Interviewer: What is the target, and what is the starting design?

Designer: The target is a Streptomyces protein containing an RNA polymerase sigma-70 region 4 domain: MATQDDVKKIRKDYDEALAGAEVARAKALAQAADQMPQKDIIEATGYSRETVRRIIIEGRKLLATEG

The binder starts as this antibody Fv: VH: QVQLVQSGAEVKKPGSSVKVSCKASGGSISNSAIGWVRQAPGQGLEWVGSVIVKSGTTNYARKFQGRVTITADKSSNIAYMELTSLRFEDTAVYYCARAPEHFGGAPFALAAGALDVWGQGTTVTVSS VL: QSALTQPPSASGSPGQSVTISCTGTYNDVGKLVQVSWYQQHAGKVPKLMIFESSLRPSGVPDRFSGSKSGNTASLTVSGLQAEDEADYYCSSFDFLRFSVVFGGGTKLTVL

Backbone model:
């Protein structure tokens, strides 16, 4: 039988996986923005223009701290 | 644009089974999960379960465990939900909906992402 | 007990802002993760309005915004219009049930 601590561990691992996926997406869309127009990214993702813009800005910040 | 078209309304007797199809057009569902959500008359939305199309991995709400089977055929672009041992309280509109990989729900093994495209719904009526 | 609690109704006048809440349980396991919001007009299929708590898909007006703080997610509809009258549902993953769950829904009335 799963304990409360087991469920807390599952939740923590899930939260970390989500954060990692969000970082990866931001970097990937920022890199894509160097290779194609933003309108093509909007069409491919189905995100609003504002959502794409915000994610690209965040991705560029993340890539800059790695350089 | 991806569109989801579901099979037609069903009238079923208690104890029987129903299988609802959900065909995608205008794009592949191979990089998506297909979720099933039902809505009884005058009630809210209720999760039934999902399948990750690429892997066949399923997640079923506890109340449907043992009675529901959700599958997808990547080559035909069709997902299915089969509900067995039907009861009067299973009377509802059943929706299929797409959860693409990039609309949240990481890890995708939980099939919990946002449902961005919905089918028109299939009314299942369980009546004697 | 519903895993996600919404008020059953909300109302506002045209041009006003209305906020609909969606509250998870009180512990770390029941706190909200990624929250989606769906709009459903009477007799119609649901439409995704917000994903990942605050992001919008294409085709949703920017007067719809989402946020999440701790245990509560909020959908805010600014510049309220008559066509915003609908039922609104939040959704998230519930780790106790190990399943997607929906809130009970909020009927938004435009006065």
């Amino acid at each position: 039988m799963a304990t409360q601590d087991d469920v807390k561990k599952i939740r923590k691992d899930y939260d970390e996986a989500l954060a990692g996926a969000e970082v990866a997406r931001a970097k990937a869309l920022a890199q894509a923005a160097d290779q194609m127009p933003q309108k093509d990214i909007i069409e491919a993702t189905g995100y609003s223009r504002e959502t794409v813009r915000r994610i690209i800005i965040e991705g560029r910040k993340l890539l800059a701290t790695e350089g | 644009q991806v569109q989801l078209v579901q099979s037609g309304a069903e009238v079923k007797k208690p104890g029987s089974s129903v299988k609802v199809s959900c065909k995608a057009s205008g794009g592949s569902i191979s990089n998506s999960a297909i979720g099933w959500v039902r809505q009884a008359p005058g009630q809210g939305l209720e999760w039934v379960g999902s399948v990750i199309v690429k892997s066949g991995t399923t997640n079923y709400a506890r109340k449907f465990q043992g009675r529901v089977t959700i599958t997808a055929d990547k080559s035909s672009n069709i997902a299915y939900m089969e509900l067995t041992s039907l009861r009067f309280e299973d009377t509802a509109v059943y929706y299929c909906a797409r959860a693409p990989e990039h609309f949240g729900g990481a890890p995708f093994a939980l099939a919990a992402g946002a449902l961005d495209v919905w089918g028109q719904g299939t009314t299942v009526t369980v009546s004697s | 007990q519903s895993a996600l609690t919404q008020p059953p109704s909300a109302s506002g006048s045209p041009g006003q802002s209305v906020t609909i809440s969606c509250t998870g349980t009180y512990n770390d396991v029941g706190k909200l993760v990624q929250v989606s919001w769906y709009q459903q007009h009477a007799g119609k299929v649901p439409k995704l309005m917000i994903f990942e708590s605050s992001l919008r898909p294409s085709g949703v007006p920017d007067r719809f915004s989402g946020s999440k703080s701790g245990n509560t997610a909020s959908l805010t509809v600014s510049g309220l219009q008559a066509e915003d009258e609908a039922d609104y549902y939040c959704s998230s993953f519930d780790f106790l049930r190990f399943s997607v769950v929906f809130g009970g829904g909020t009927k938004l009335t435009v006065l």

Numbering runs sequentially along each chain. H: and L: mark the heavy and light chains, and unprefixed residues belong to the target. Every structure and change in binding here is computed, not measured.

Interviewer: How does it sit?

Designer: CDR-L1 and CDR-L3 lie against the helix bearing Arg11 and Tyr14. CDR-L2 follows the Gly46 to Ser48 loop and reaches Thr51, while CDR-H3 spans Tyr14 and Tyr47.

Interviewer: Step one makes L:L55Y and L:S58Y in CDR-L2, where the leucine touches Thr51 and the serine Gly46. Can the pair be regarded as beneficial?

Designer: Yes, it is predicted to help and becomes the working design. L:Tyr55 extends to Arg54 and Ile55, L:Tyr58 adds Ile42 while keeping the backbone hydrogen bond to Gly46, and L:Ser54 bonds to Arg54. The rings probably cover nonpolar surface that shorter side chains miss.

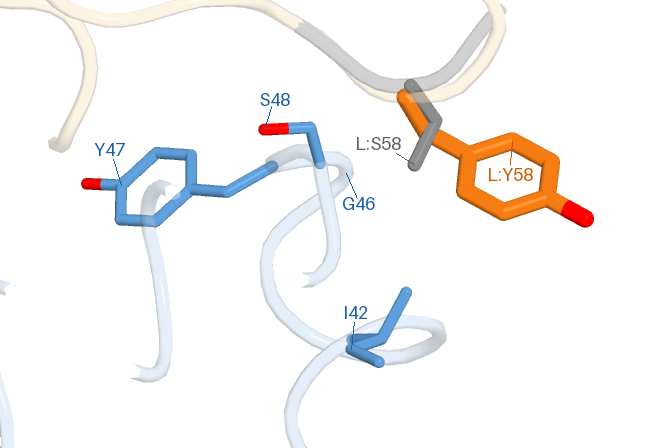
L:S58Y near Ile42 and Gly46, with the old side chain gray, the new one orange and target residues blue. Only one of the repeated predictions is pictured each time, with dashes for its possible hydrogen bonds; the text follows the consensus of the predictions, so the two can differ.

Interviewer: In CDR-L1, L:Val29 meets Val7, Lys8 and Arg11, and L:Val33 meets Arg11 and Tyr14. What is expected of L:V29W with L:V33Q?

Designer: Probably improved binding, so both are kept. The tryptophan lies against all three neighbours, though the valine's backbone bond to Arg11 goes. The glutamine retains its position's packing and hydrogen-bonds to Asp15. Either could explain the gain.

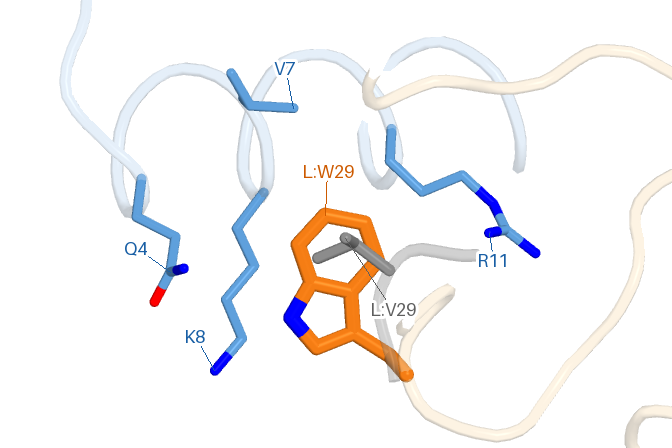
L:V29W beside Val7, Lys8 and Arg11.

Interviewer: H:Gly105 grazes Tyr14 and Leu18, and L:Leu32 grazes Arg11. True or false: H:G105I with L:L32Q would favor binding.

Designer: False; the prediction is weaker binding, so neither stays. The isoleucine reaches Ala21 and Arg25, and the glutamine Asp15, Leu18 and Ala19. But L:Trp29 loses Lys8, L:Lys31 its bond to Arg11, and L:Gln33 trades Tyr14 for an Arg11 bond. The new contacts seem to unseat CDR-L1.

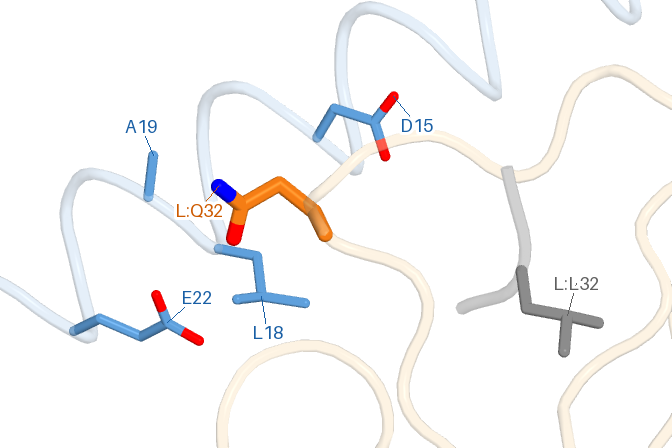
L:L32Q near Asp15, Leu18 and Ala19, with the old binder laid onto the new pose.

Interviewer: L:Phe95 in CDR-L3 rests on Ile10, Arg11 and Tyr14, and L:Trp29 on Val7, Lys8 and Arg11. Does L:W29L with L:F95Q give the target a stronger partner?

Designer: No, a much weaker one in the model, and it is dropped. The leucine makes no lasting contact, the glutamine misses Ile10, and L:Gln33 loses Tyr14 and Asp15. Removing both aromatics probably leaves this helix poorly covered.

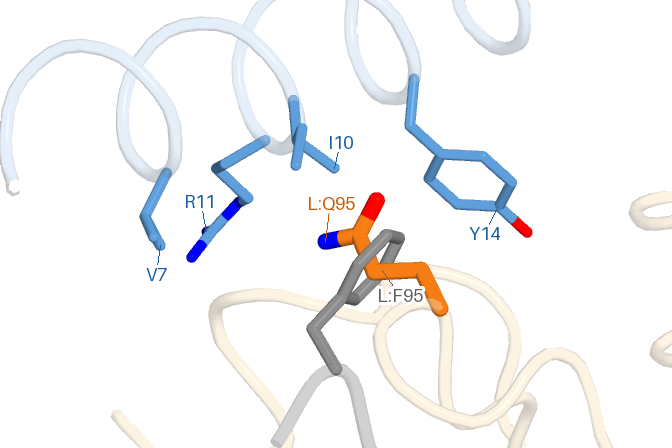
L:F95Q beside Ile10, Arg11 and Tyr14.

Interviewer: Framework residue L:Phe51 sits against Tyr47, and L:Leu32 brushes Arg11. Choose a label for L:L32F with L:F51Y: beneficial, detrimental or neutral.

Designer: Strongly detrimental, by prediction, so the working design stands. The variant cannot be placed reliably on the target, leaving no contacts to explain why.

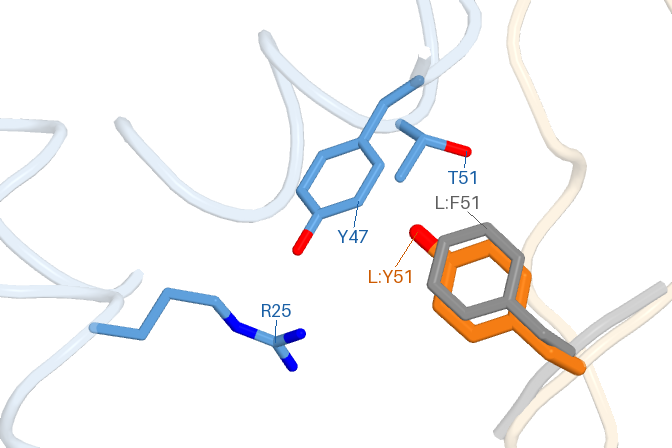
L:F51Y near Arg25 and Tyr47, with the variant laid onto the earlier design's pose.

Interviewer: H:Ala106 only skims Leu18 and Ala21, while L:Phe95 covers Ile10, Arg11 and Tyr14. Does H:A106F with L:F95D gain or lose affinity?

Designer: It loses a great deal of predicted affinity and is discarded. H:Phe106 hardly engages. The aspartate forms a salt bridge with Arg11 but gives up Ile10 and Tyr14, suggesting that charge pairing cannot replace the ring's packing.

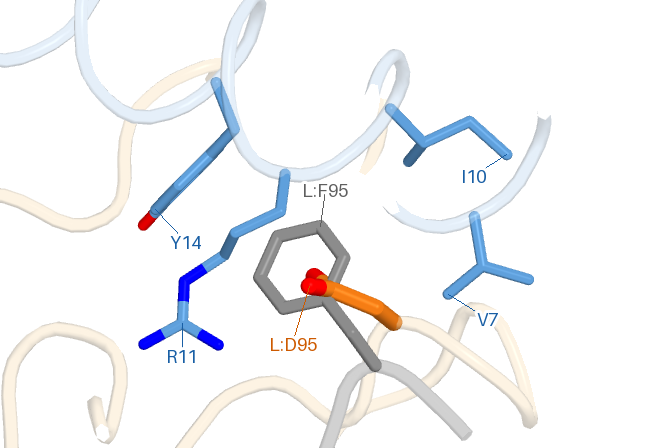
L:F95D beside Ile10, Arg11 and Tyr14.

Interviewer: L:Asp28 bonds to Arg11 through its backbone, and L:Tyr58 covers Ile42 and Gly46. Is L:D28S with L:Y58N beneficial?

Designer: No, it is modelled as detrimental and set aside. The serine has no stable contact. The asparagine keeps the Gly46 bond and touches Tyr47 but falls short of Ile42. Either lost contact may matter.

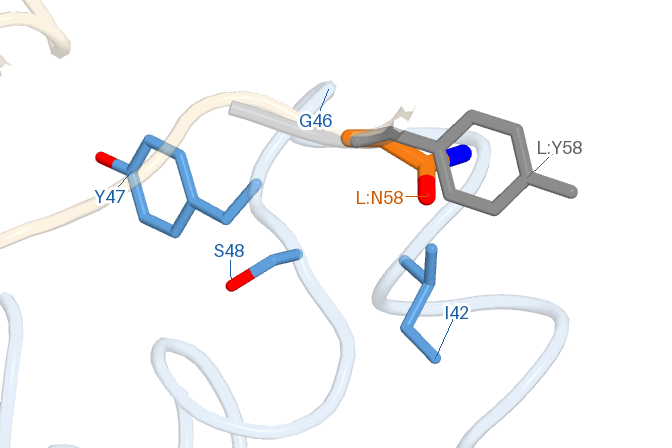
L:Y58N near Ile42, Gly46 and Tyr47.

Interviewer: L:Gln34 touches Leu18 and hydrogen-bonds to Glu22, and L:Tyr55 lies over Thr51, Arg54 and Ile55. What is the expected outcome of L:Q34I with L:Y55E?

Designer: Probably greatly diminished binding, so neither is kept. No trustworthy pose emerges, so I can only speculate: isoleucine's side chain cannot hydrogen-bond, and glutamate is a poor match for nonpolar Ile55.

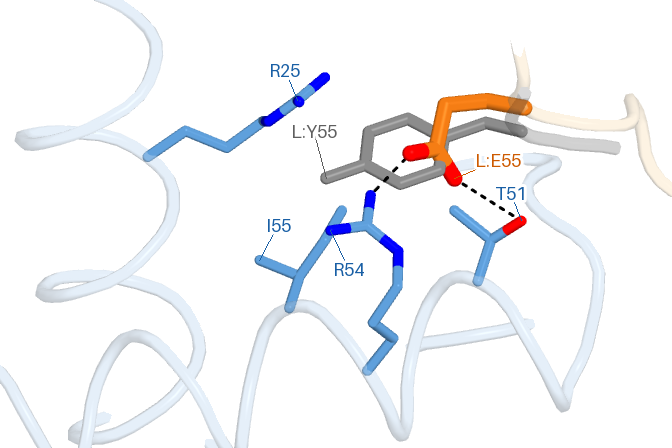
L:Y55E near Thr51, Arg54 and Ile55.

Interviewer: L:Asp28 has its backbone bond to Arg11. L:Arg56 has backbone bonds to Ser48 and Thr51, plus a salt bridge with Glu50. True or false: L:D28Y with L:R56T would favor binding.

Designer: True, as predicted, and this becomes the working design. The backbone bonds survive at both positions. The salt bridge goes, but the threonine's hydroxyl bonds to Ser48 and Thr51. That close polar fit may be the reason, though the tyrosine could contribute.

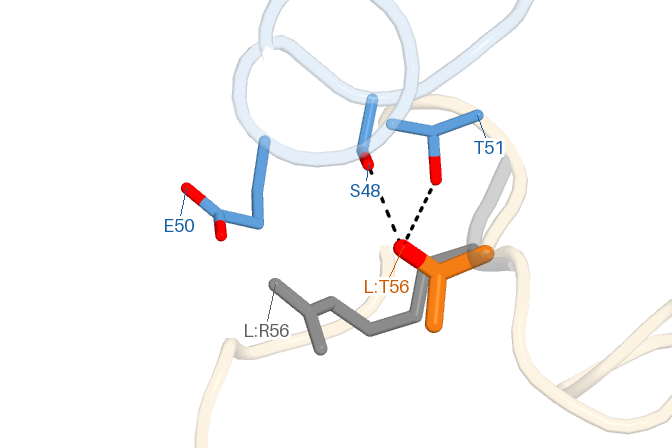
L:R56T beside Ser48, Glu50 and Thr51.

Interviewer: L:W29V and L:Y55L restore starting residues where the rings cover Val7, Lys8 and Arg11, and Thr51, Arg54 and Ile55. Is that a stronger partner?

Designer: No, a weaker one by prediction, so the rings stay. The valine touches only Arg11 and the leucine only Thr51, while L:Tyr28 swaps its Arg11 bond for contact with Val7. Reduced coverage is the likely cost.

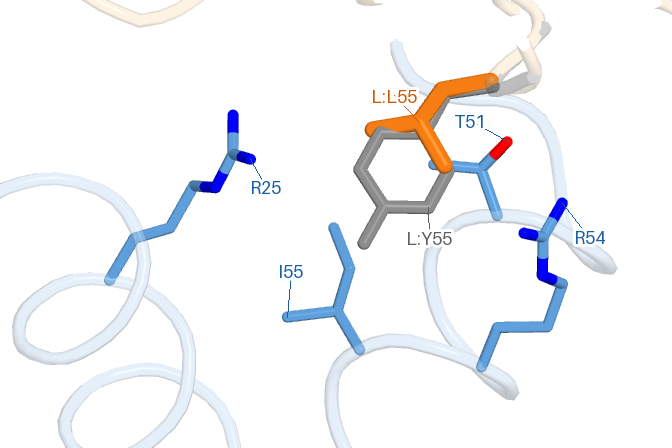
L:Y55L near Thr51, Arg54 and Ile55.

Interviewer: In CDR-H3, H:Phe108 leans on Tyr14, and H:Asp116 has no regular contact. Which label fits H:F108A with H:D116Q?

Designer: Neutral in the model, so the working design stands. The alanine leaves Tyr14, and the glutamine just brushes Gly46. This ring looks dispensable, perhaps because H:Leu110, L:Gln33 and L:Phe95 also cover Tyr14.

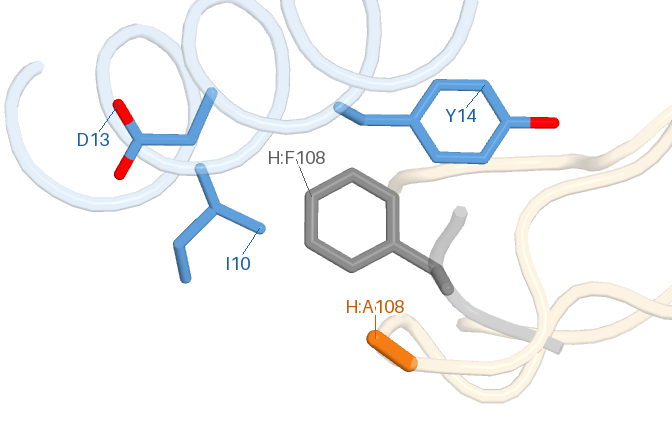
H:F108A near Ile10, Asp13 and Tyr14.

Interviewer: L:Gln34 meets Leu18 and Glu22, and L:Tyr58 meets Ile42 and Gly46. Does L:Q34E with L:Y58K gain or lose affinity?

Designer: Computed affinity falls sharply, and the pair is dropped. The lysine keeps the tyrosine's contacts and adds a salt bridge with Glu43. The glutamate loses Leu18 and puts negative charge beside Glu22, making repulsion the likelier cause.

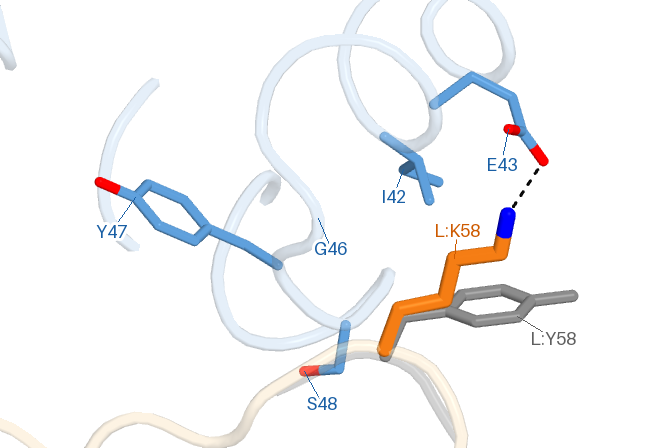
L:Y58K near Ile42, Glu43 and Gly46.

Interviewer: With H:Phe108 on Tyr14 and L:Tyr28 backbone-bonded to Arg11, can H:F108W with L:Y28E be regarded as beneficial?

Designer: No, it is predicted to be inconsequential and is not adopted. The tryptophan adds Ile10 and Asp13, and the glutamate trades the Arg11 bond for a salt bridge with Lys8. L:Gln34 loses its Glu22 bond, so gains and losses may cancel.

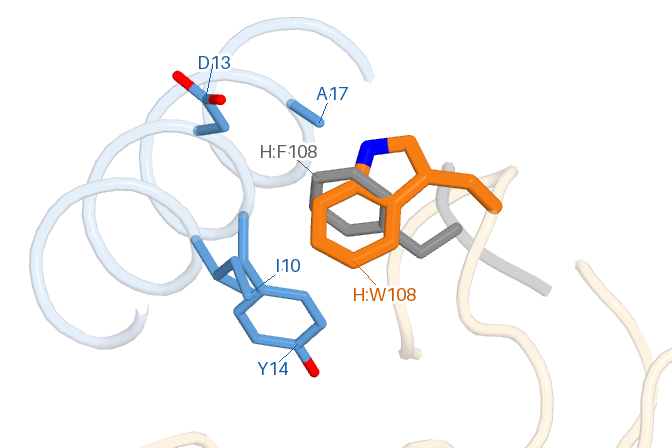
H:F108W beside Ile10, Asp13 and Tyr14.

Interviewer: H:Pro107 rests on Ala17, and L:Thr56 bonds to Ser48 and Thr51. What do you expect from H:P107V with L:T56Y?

Designer: Probably much weaker binding, so both are discarded. The valine loses Ala17, the tyrosine keeps only the backbone bonds, and L:Trp29 slips off Arg11. Losing either the well-placed hydroxyl or proline's rigidity could be responsible.

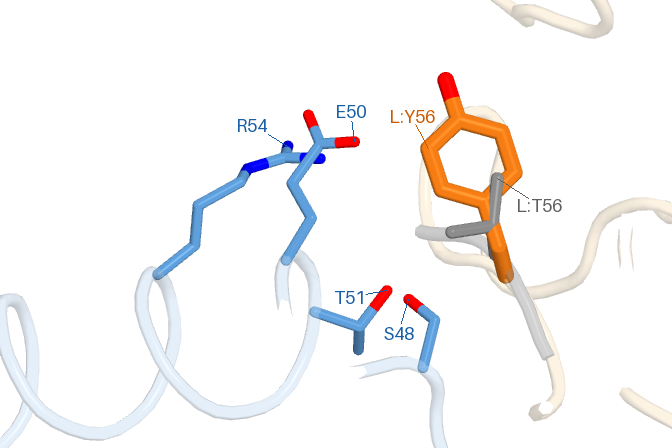
L:T56Y beside Ser48 and Thr51.

Interviewer: L:Tyr58 covers Ile42 and Gly46, and L:Phe95 covers Ile10, Arg11 and Tyr14. True or false: L:Y58Q with L:F95M would favor binding.

Designer: False; it is expected to disfavor binding strongly and is not kept. Both new residues touch the same neighbours, though L:Tyr28 loses its Arg11 bond. The contacts hardly explain so large a drop; perhaps rigid rings fit better than flexible chains.

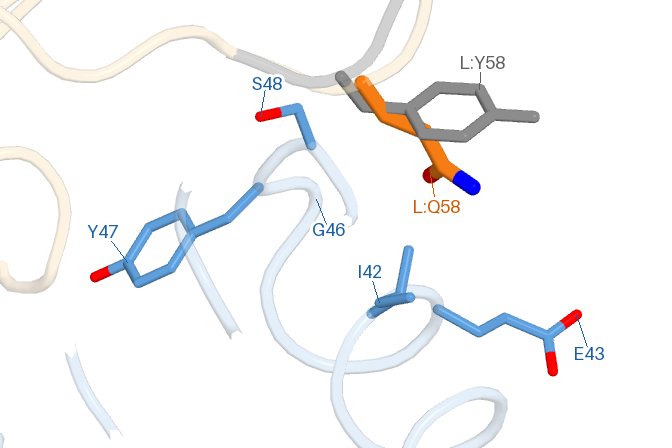
L:Y58Q near Ile42 and Gly46.

Interviewer: Which design comes out best?

Designer: The one from step nine, carrying L:D28Y, L:V29W, L:V33Q, L:L55Y, L:R56T and L:S58Y. It has a confidently modelled interface and is predicted to bind far better than the start: VH: QVQLVQSGAEVKKPGSSVKVSCKASGGSISNSAIGWVRQAPGQGLEWVGSVIVKSGTTNYARKFQGRVTITADKSSNIAYMELTSLRFEDTAVYYCARAPEHFGGAPFALAAGALDVWGQGTTVTVSS VL: QSALTQPPSASGSPGQSVTISCTGTYNYWGKLQQVSWYQQHAGKVPKLMIFESSYTPYGVPDRFSGSKSGNTASLTVSGLQAEDEADYYCSSFDFLRFSVVFGGGTKLTVL

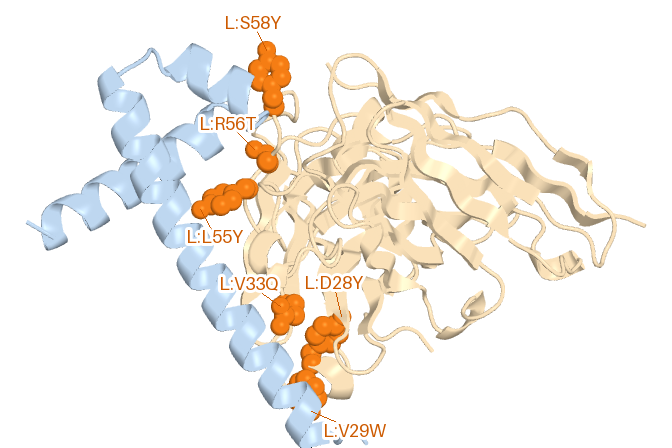
The final complex, with the target pale blue, the binder pale orange and the changed side chains as orange spheres.

Interviewer: What does this target want from a binder?

Designer: Replacements came in pairs, so individual credit is inferred. The predictions favor aromatics on two patches: L:Trp29 and L:Phe95 along the helix from Val7 to Tyr14, and L:Tyr55 and L:Tyr58 over Ile55 and Ile42. They also favor uncharged hydrogen-bonding side chains: L:Gln33 for Asp15, L:Gln34 for Glu22, and the small L:Thr56 for Ser48 and Thr51. H:His102 and L:Phe51 sit against Tyr47 from start to final design, while H:108 appears tolerant.

The predictions disfavor negative charge beside Glu22 and giving up those four rings, even for a salt bridge. Variants altering L:Leu32 or H:Pro107 also fare worse, so both are best left in place.